User: The target is UPF0102 protein HY074_12455, from a Deltaproteobacteria bacterium.

Target sequence: MEKKPDLKPGPSTRERGLAAELLVRRHLVAGGFAFIESNFYWKGGELDLIFLDQAGVLVFVEVRSAADDSAWLRYTVSGAKQRRLINTALRYRMIRDFARRLPYRFDMAWVEGTRVEHWKNVLMT

Starting minibinder: MKKENKEIKKFVKNRVSVLKLLLKIEKTMSDEEFKKILKAAFEEILQEFLESGLITNEEEKEKRKEFKKAIKTRESRKKLLKMMIELLQ

Co-folded model of the target and the binder:
């Protein structure tokens, strides 16, 4: 059981990250995506948010926030990060039966305040 | 207000499309996967209806209770999914 309600000063970096993910989830659901799950981990890799779009494409969404220390990475995904995302997504598709035969892509969501910008197909796959 | 009504209709249309997709591919899902994904789809619909004033807090609680009973077996989950599609169309 997490004790996040006990943190009374302004929101921590983790709390801001969770809030950003919730904003993105609400944004994409309103736009017609089906939410599948969040925060899938495998061998040091992480997938932030996982959706199906209306065409049945499996969509892995990386969430970035202006409040994060990585704002300078807004427009780039390093080769190492890209490889880690791809490997983690391949593992996800191997262990989730429904995902094995679905087309898939990687998107990015940028959060600034309450505003969400959604960028489709941000990795070379 | 006009935007809210139009936005609600668009939301429902999108949800119906998602539910139909889920019905099409559910047999490729494990029981756990299907249950989890169906629950998430249900909760998104309930949350939107509550926030839009289409249901009360009491109605939300009742529908969650009914949903919990209805998802106990694979066949009841599939039946529920079909019913959700019909009710929203």

Nothing here is measured: all structures and binding effects are computed predictions.

The first design makes A40P and E51D in the binder's second helix. A40 grazes target F35, and E51 forms a salt bridge with target R26. Would it bind more weakly than the starting template, or more strongly?

Advisor: More weakly, the prediction says, with no reliable pose. Proline may kink the helix, and the shorter aspartate may fall short of R26, but their effects can't be separated.

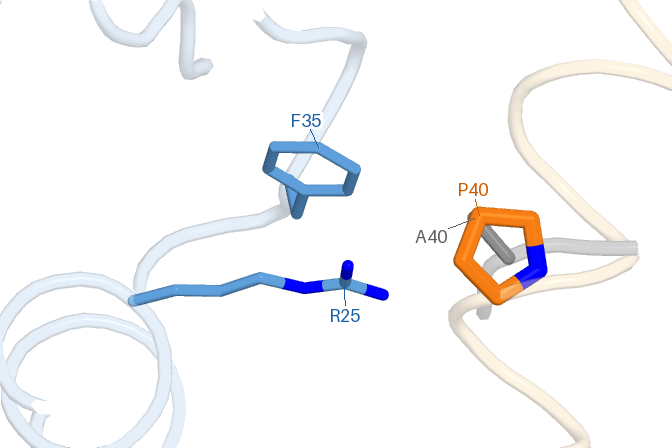
A40P near target R25 and F35, with the old side chain gray, the new one orange and target residues blue. Dashes in these pictures mark polar contacts in a single prediction; the discussion ignores those that don't recur across predictions.

User: Binder T28, late in the first helix, rests on target F98 and shares a backbone hydrogen bond with it. Is binding lower or higher after T28V?

Advisor: Much lower, as predicted, and the placement becomes uncertain. Valine has nearly threonine's shape but no hydroxyl, so that group may help set the local backbone geometry.

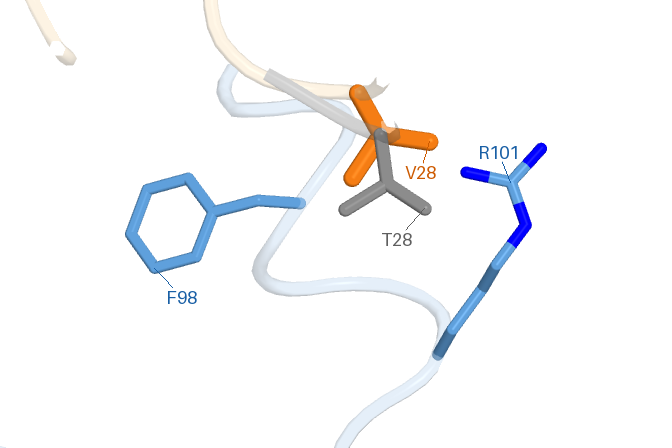
T28V beside target F98 and R101.

User: I25, in the binder's first helix, lightly brushes target L52. Is binding enhanced by I25F?

Advisor: No, it is predicted to drop sharply, with no dependable pose. The ring may be too bulky for this space.

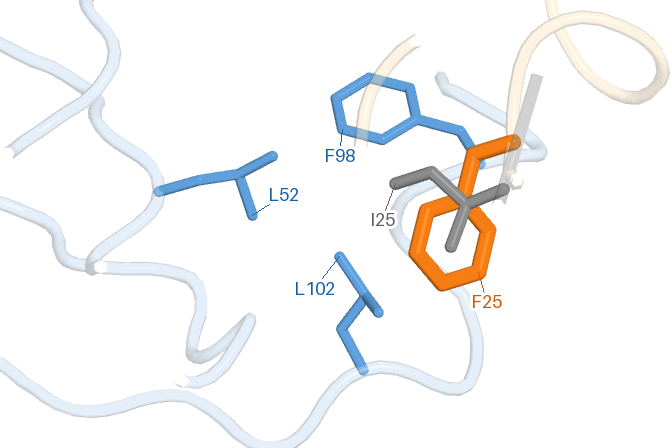
I25F among target L52, F98 and L102.

User: Binder Q47, in the second helix, only grazes target R26. Would Q47I bind more weakly or more strongly?

Advisor: Much more strongly, by prediction, and this becomes the template. I47 also just grazes R26, so the contacts don't explain the gain.

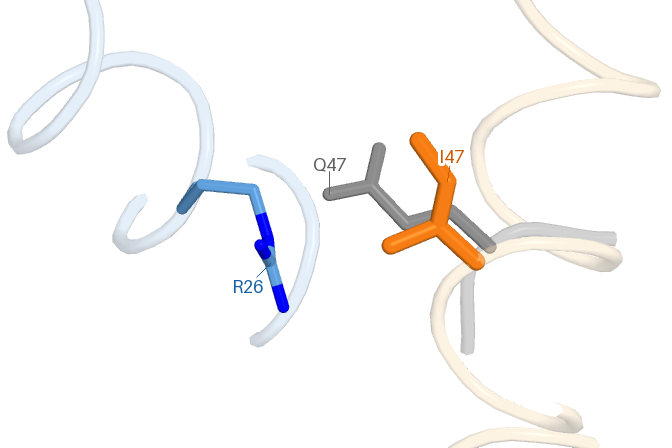
Q47I next to target R26.

User: Binder R15, in the first helix, hydrogen-bonds to the backbone of target V29 and F33. Binder E33, in the second, lies against target R96 and F98. Is binding lower or higher after R15Y with E33D?

Advisor: Far lower in the model, which finds no convincing pose. Tyrosine can't reproduce arginine's several hydrogen-bond donors, a plausible cause, though neither mutation is isolated.

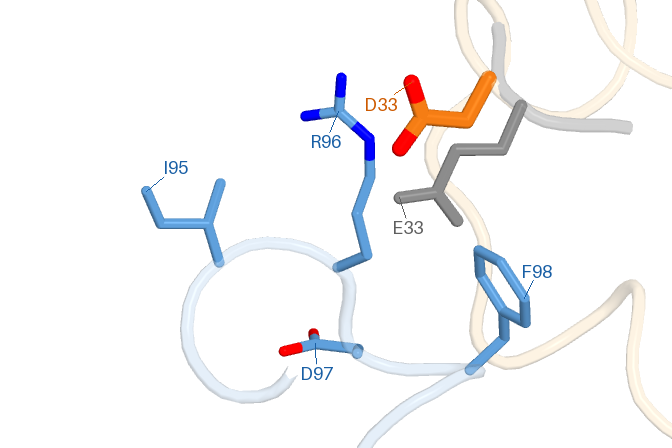
E33D near target R96, D97 and F98.

User: Binder E44, in the second helix, forms a salt bridge with target R25 and leans on target V29. Is binding enhanced by E44R together with R15V, which replaces that backbone-binding arginine?

Advisor: No, predicted binding is greatly diminished, and the pose is unresolved. Valine's side chain can't hydrogen-bond, and R44 would face a like charge. Either could be responsible.

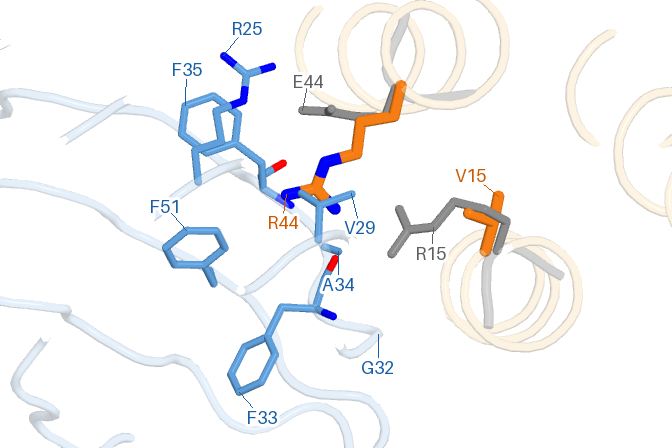
E44R and R15V laid onto the earlier pose, near target R25, V29 and F33.

User: Binder E44 and E51 pair with target R25 and R26, respectively. Would E44N with E51R bind more weakly or more strongly?

Advisor: Far more weakly, the model suggests, and the binder shifts. N44 hydrogen-bonds to the backbone of target Q54, while R51 has no lasting contact. Binder R15 loses its backbone bonds, and binder N14 leaves target G32. Removing both acids probably unmoors the helix from the arginines.

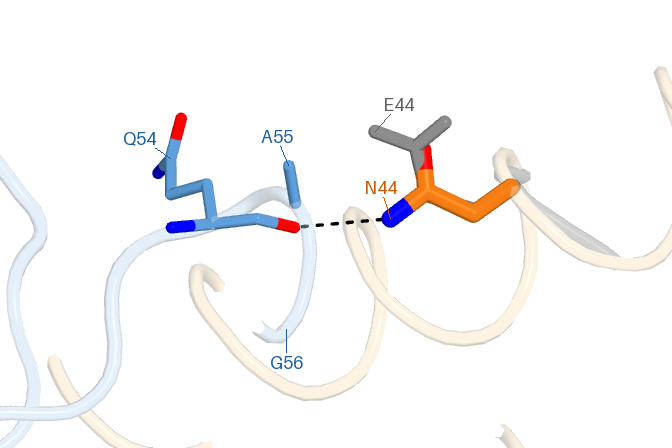
E44N near target Q54, A55 and G56, with the old binder laid onto the new pose.

User: Binder V18, in the first helix, sits against target A34. Is binding lower or higher after V18Y plus E33D, at the contact with target R96 and F98?

Advisor: Predicted binding is much lower, with no trustworthy pose. Tyrosine could crowd the strand around A34, although E33D clouds the attribution.

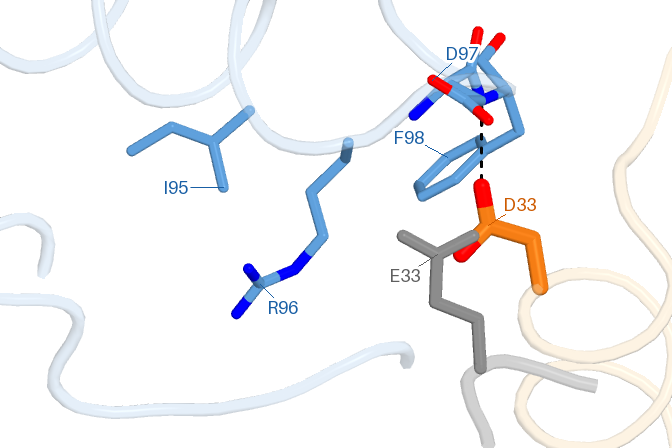
E33D alongside target I95, R96 and F98.

User: Is binding enhanced by V18A alone, at that same contact with target A34?

Advisor: No, a steep loss is predicted, and the binder finds no clear placement. Alanine probably leaves a gap. Taken with the tyrosine result, this suggests a need for something about valine's size.

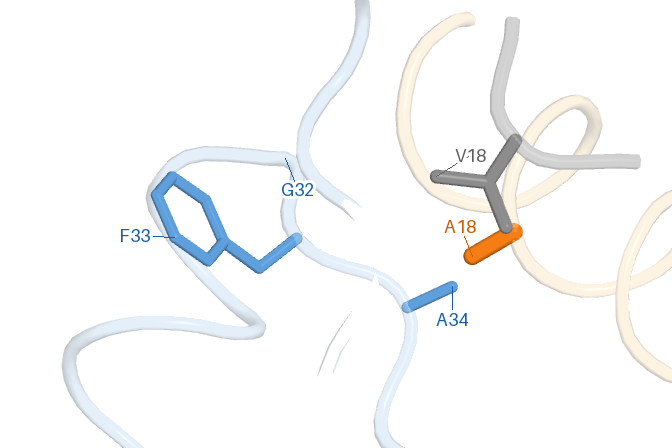
V18A by target G32, F33 and A34.

User: Binder E33 lies on target R96 and F98, and binder A40 skims target R25 and F35. Would E33D with A40N bind more weakly or more strongly?

Advisor: More strongly, by prediction, so both mutations join Q47I in the template. D33 forms a salt bridge with R96 and still touches F98. N40 rests on F35 and hydrogen-bonds to the backbone of target F35 and I36, as suits an amide beside a strand's edge. Either or both could supply the gain.

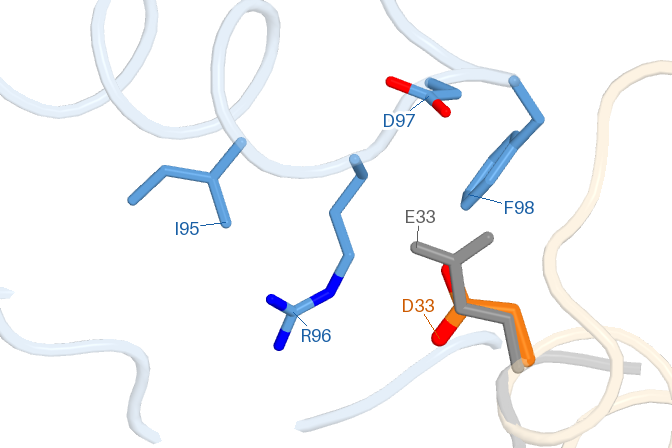
E33D with target R96, D97 and F98.

User: On this template, binder T28 still has its packing and backbone bond with target F98. Is binding lower or higher after T28V?

Advisor: Lower, the model indicates. V28 keeps the packing but loses the hydrogen bond. Valine has the same backbone atoms, so threonine's hydroxyl presumably helps position them.

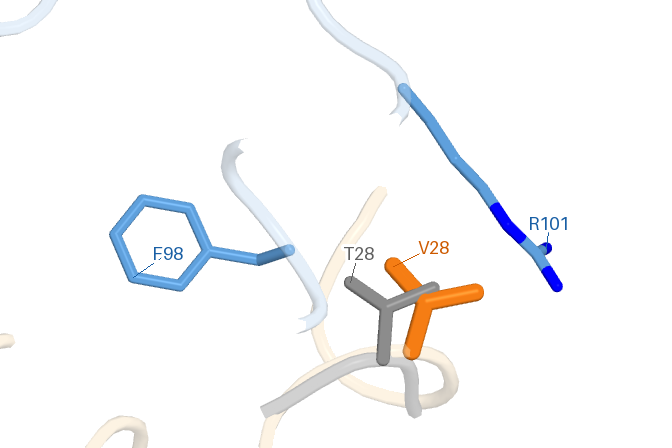
T28V close to target F98 and R101.

User: Binder E44 still pairs with target R25 and touches target V29. Is binding enhanced by E44K?

Advisor: No, it is predicted to be severely diminished, with no settled pose. Lysine probably turns attraction to R25 into repulsion.

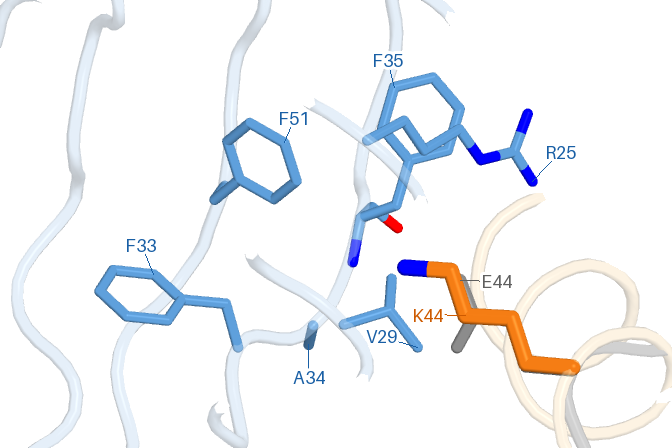
E44K laid onto the earlier pose, near target R25, V29 and F35.

User: Would E44Q, which puts an amide at that salt bridge with target R25, bind more weakly or more strongly?

Advisor: Much more weakly, according to the prediction. Q44 still touches target V29, but the salt bridge is gone, as is binder N40's bond to the target F35 backbone. Glutamine is about glutamate's size, so the charge itself appears to matter.

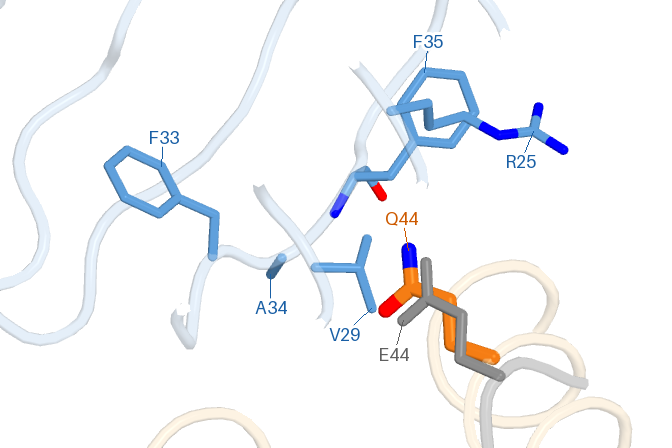
E44Q among target R25, V29 and F35.

User: Is binding lower or higher after E44R alone, again replacing the partner of target R25?

Advisor: Far lower in the prediction, and no pose is reliable. As with lysine, repulsion from R25 is the likely reason.

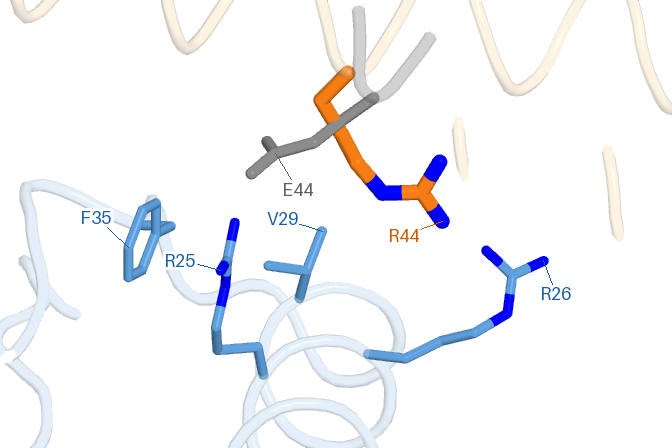
E44R near target R25, R26 and V29.

User: Binder L21, in the first helix, nestles against target L52 and G56. Is binding enhanced by L21I?

Advisor: No, the model has it greatly diminished. I21 keeps those contacts and adds target Q54 and A55. Binder N14 and V18 now pack against Q54, and binder I25 against target L102. However, binder D33 loses target F98, and binder N40 loses its bond to the target F35 backbone. Branching nearer the backbone may reseat the first helix at the second's expense.

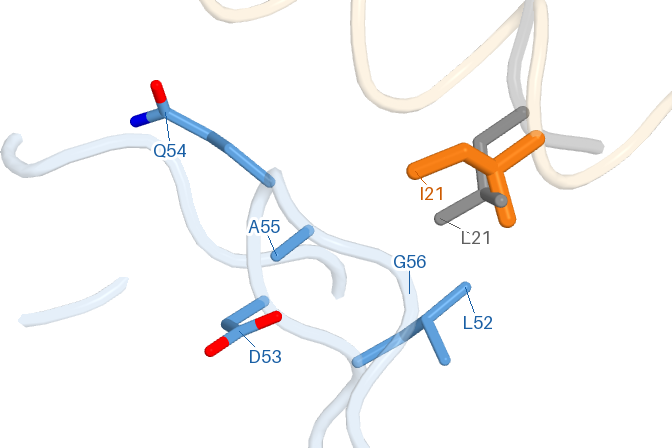
L21I beside target L52, Q54, A55 and G56.

User: Binder I37, in the second helix, packs against target I36 and F98. Would I37A, combined with E44K at the salt bridge to target R25, bind more weakly or more strongly?

Advisor: Far more weakly, the model says, with no credible pose. Alanine would give up hydrophobic packing, but E44K alone already causes a large predicted loss, so this says little about I37.

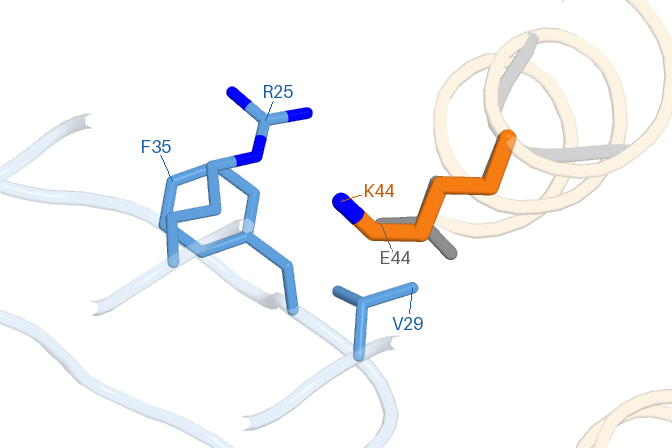
E44K laid onto the earlier pose, by target R25, V29 and F35.

User: Binder K27, in the first helix, has no persistent target contact, while M29, in the following loop, touches target F98. Is binding lower or higher after K27G with M29F?

Advisor: Neither; it is predicted to be essentially the same, and the template stays. G27 makes no steady contact, and F29 rests on F98. Binder I37 loses F98, and binder N40 loses its bond to the target F35 backbone. Packing between the two rings may offset those losses.

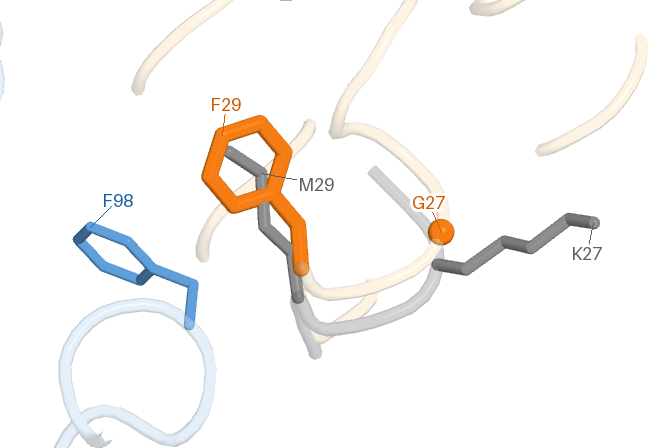
M29F and K27G, shown with target F98.

User: Is binding enhanced by M29I alone, at that loop contact with target F98?

Advisor: No, a large drop is predicted, and the pose becomes uncertain. Methionine and phenylalanine both reach farther, and isoleucine's early branch may fit the loop poorly.

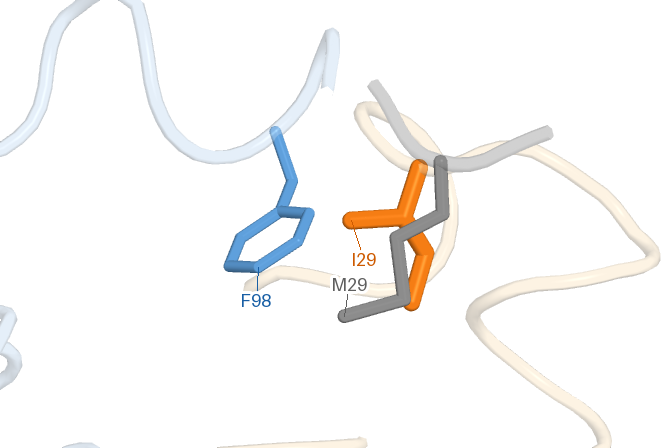
M29I next to target F98.

User: Which design is best overall?

Advisor: The template carrying E33D, A40N and Q47I. It is predicted to bind far better than the start, with a confidently modelled interface.

Its sequence: MKKENKEIKKFVKNRVSVLKLLLKIEKTMSDEDFKKILKNAFEEILIEFLESGLITNEEEKEKRKEFKKAIKTRESRKKLLKMMIELLQ

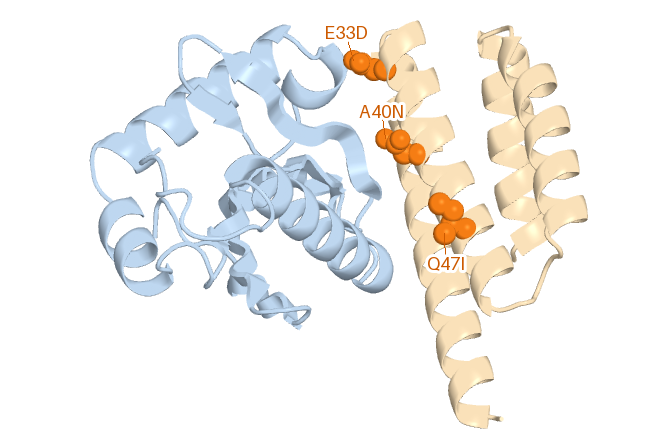
The final complex, with the target pale blue, the binder pale orange and side chains that differ from the start as orange spheres.

User: What does this target want from a binder?

Advisor: The predictions favor acids facing its arginines: binder E44 for R25 above all, with D33 at R96 and E51 at R26, though those two are never changed alone. They also favor hydrogen bonds to the target's backbone, from binder R15 to V29 and F33, from N40 to F35 and I36, and from T28 to F98.

For packing, they favor closely fitted hydrophobic side chains: binder V18 on target A34, L21 on target L52 and G56, and I37 on target I36 and F98. Binder position 29 suits methionine, or phenylalanine when paired with K27G. Isoleucine at binder 47 is strongly favored, for reasons the contacts leave open.

In the binder, the predictions argue against a neutral or positive residue at 44, alanine at 18, phenylalanine at 25, valine at 28, and isoleucine at 21 or 29. Replacing R15, or introducing tyrosine at 18 or proline at 40, also looks risky, though that evidence comes only from paired mutations.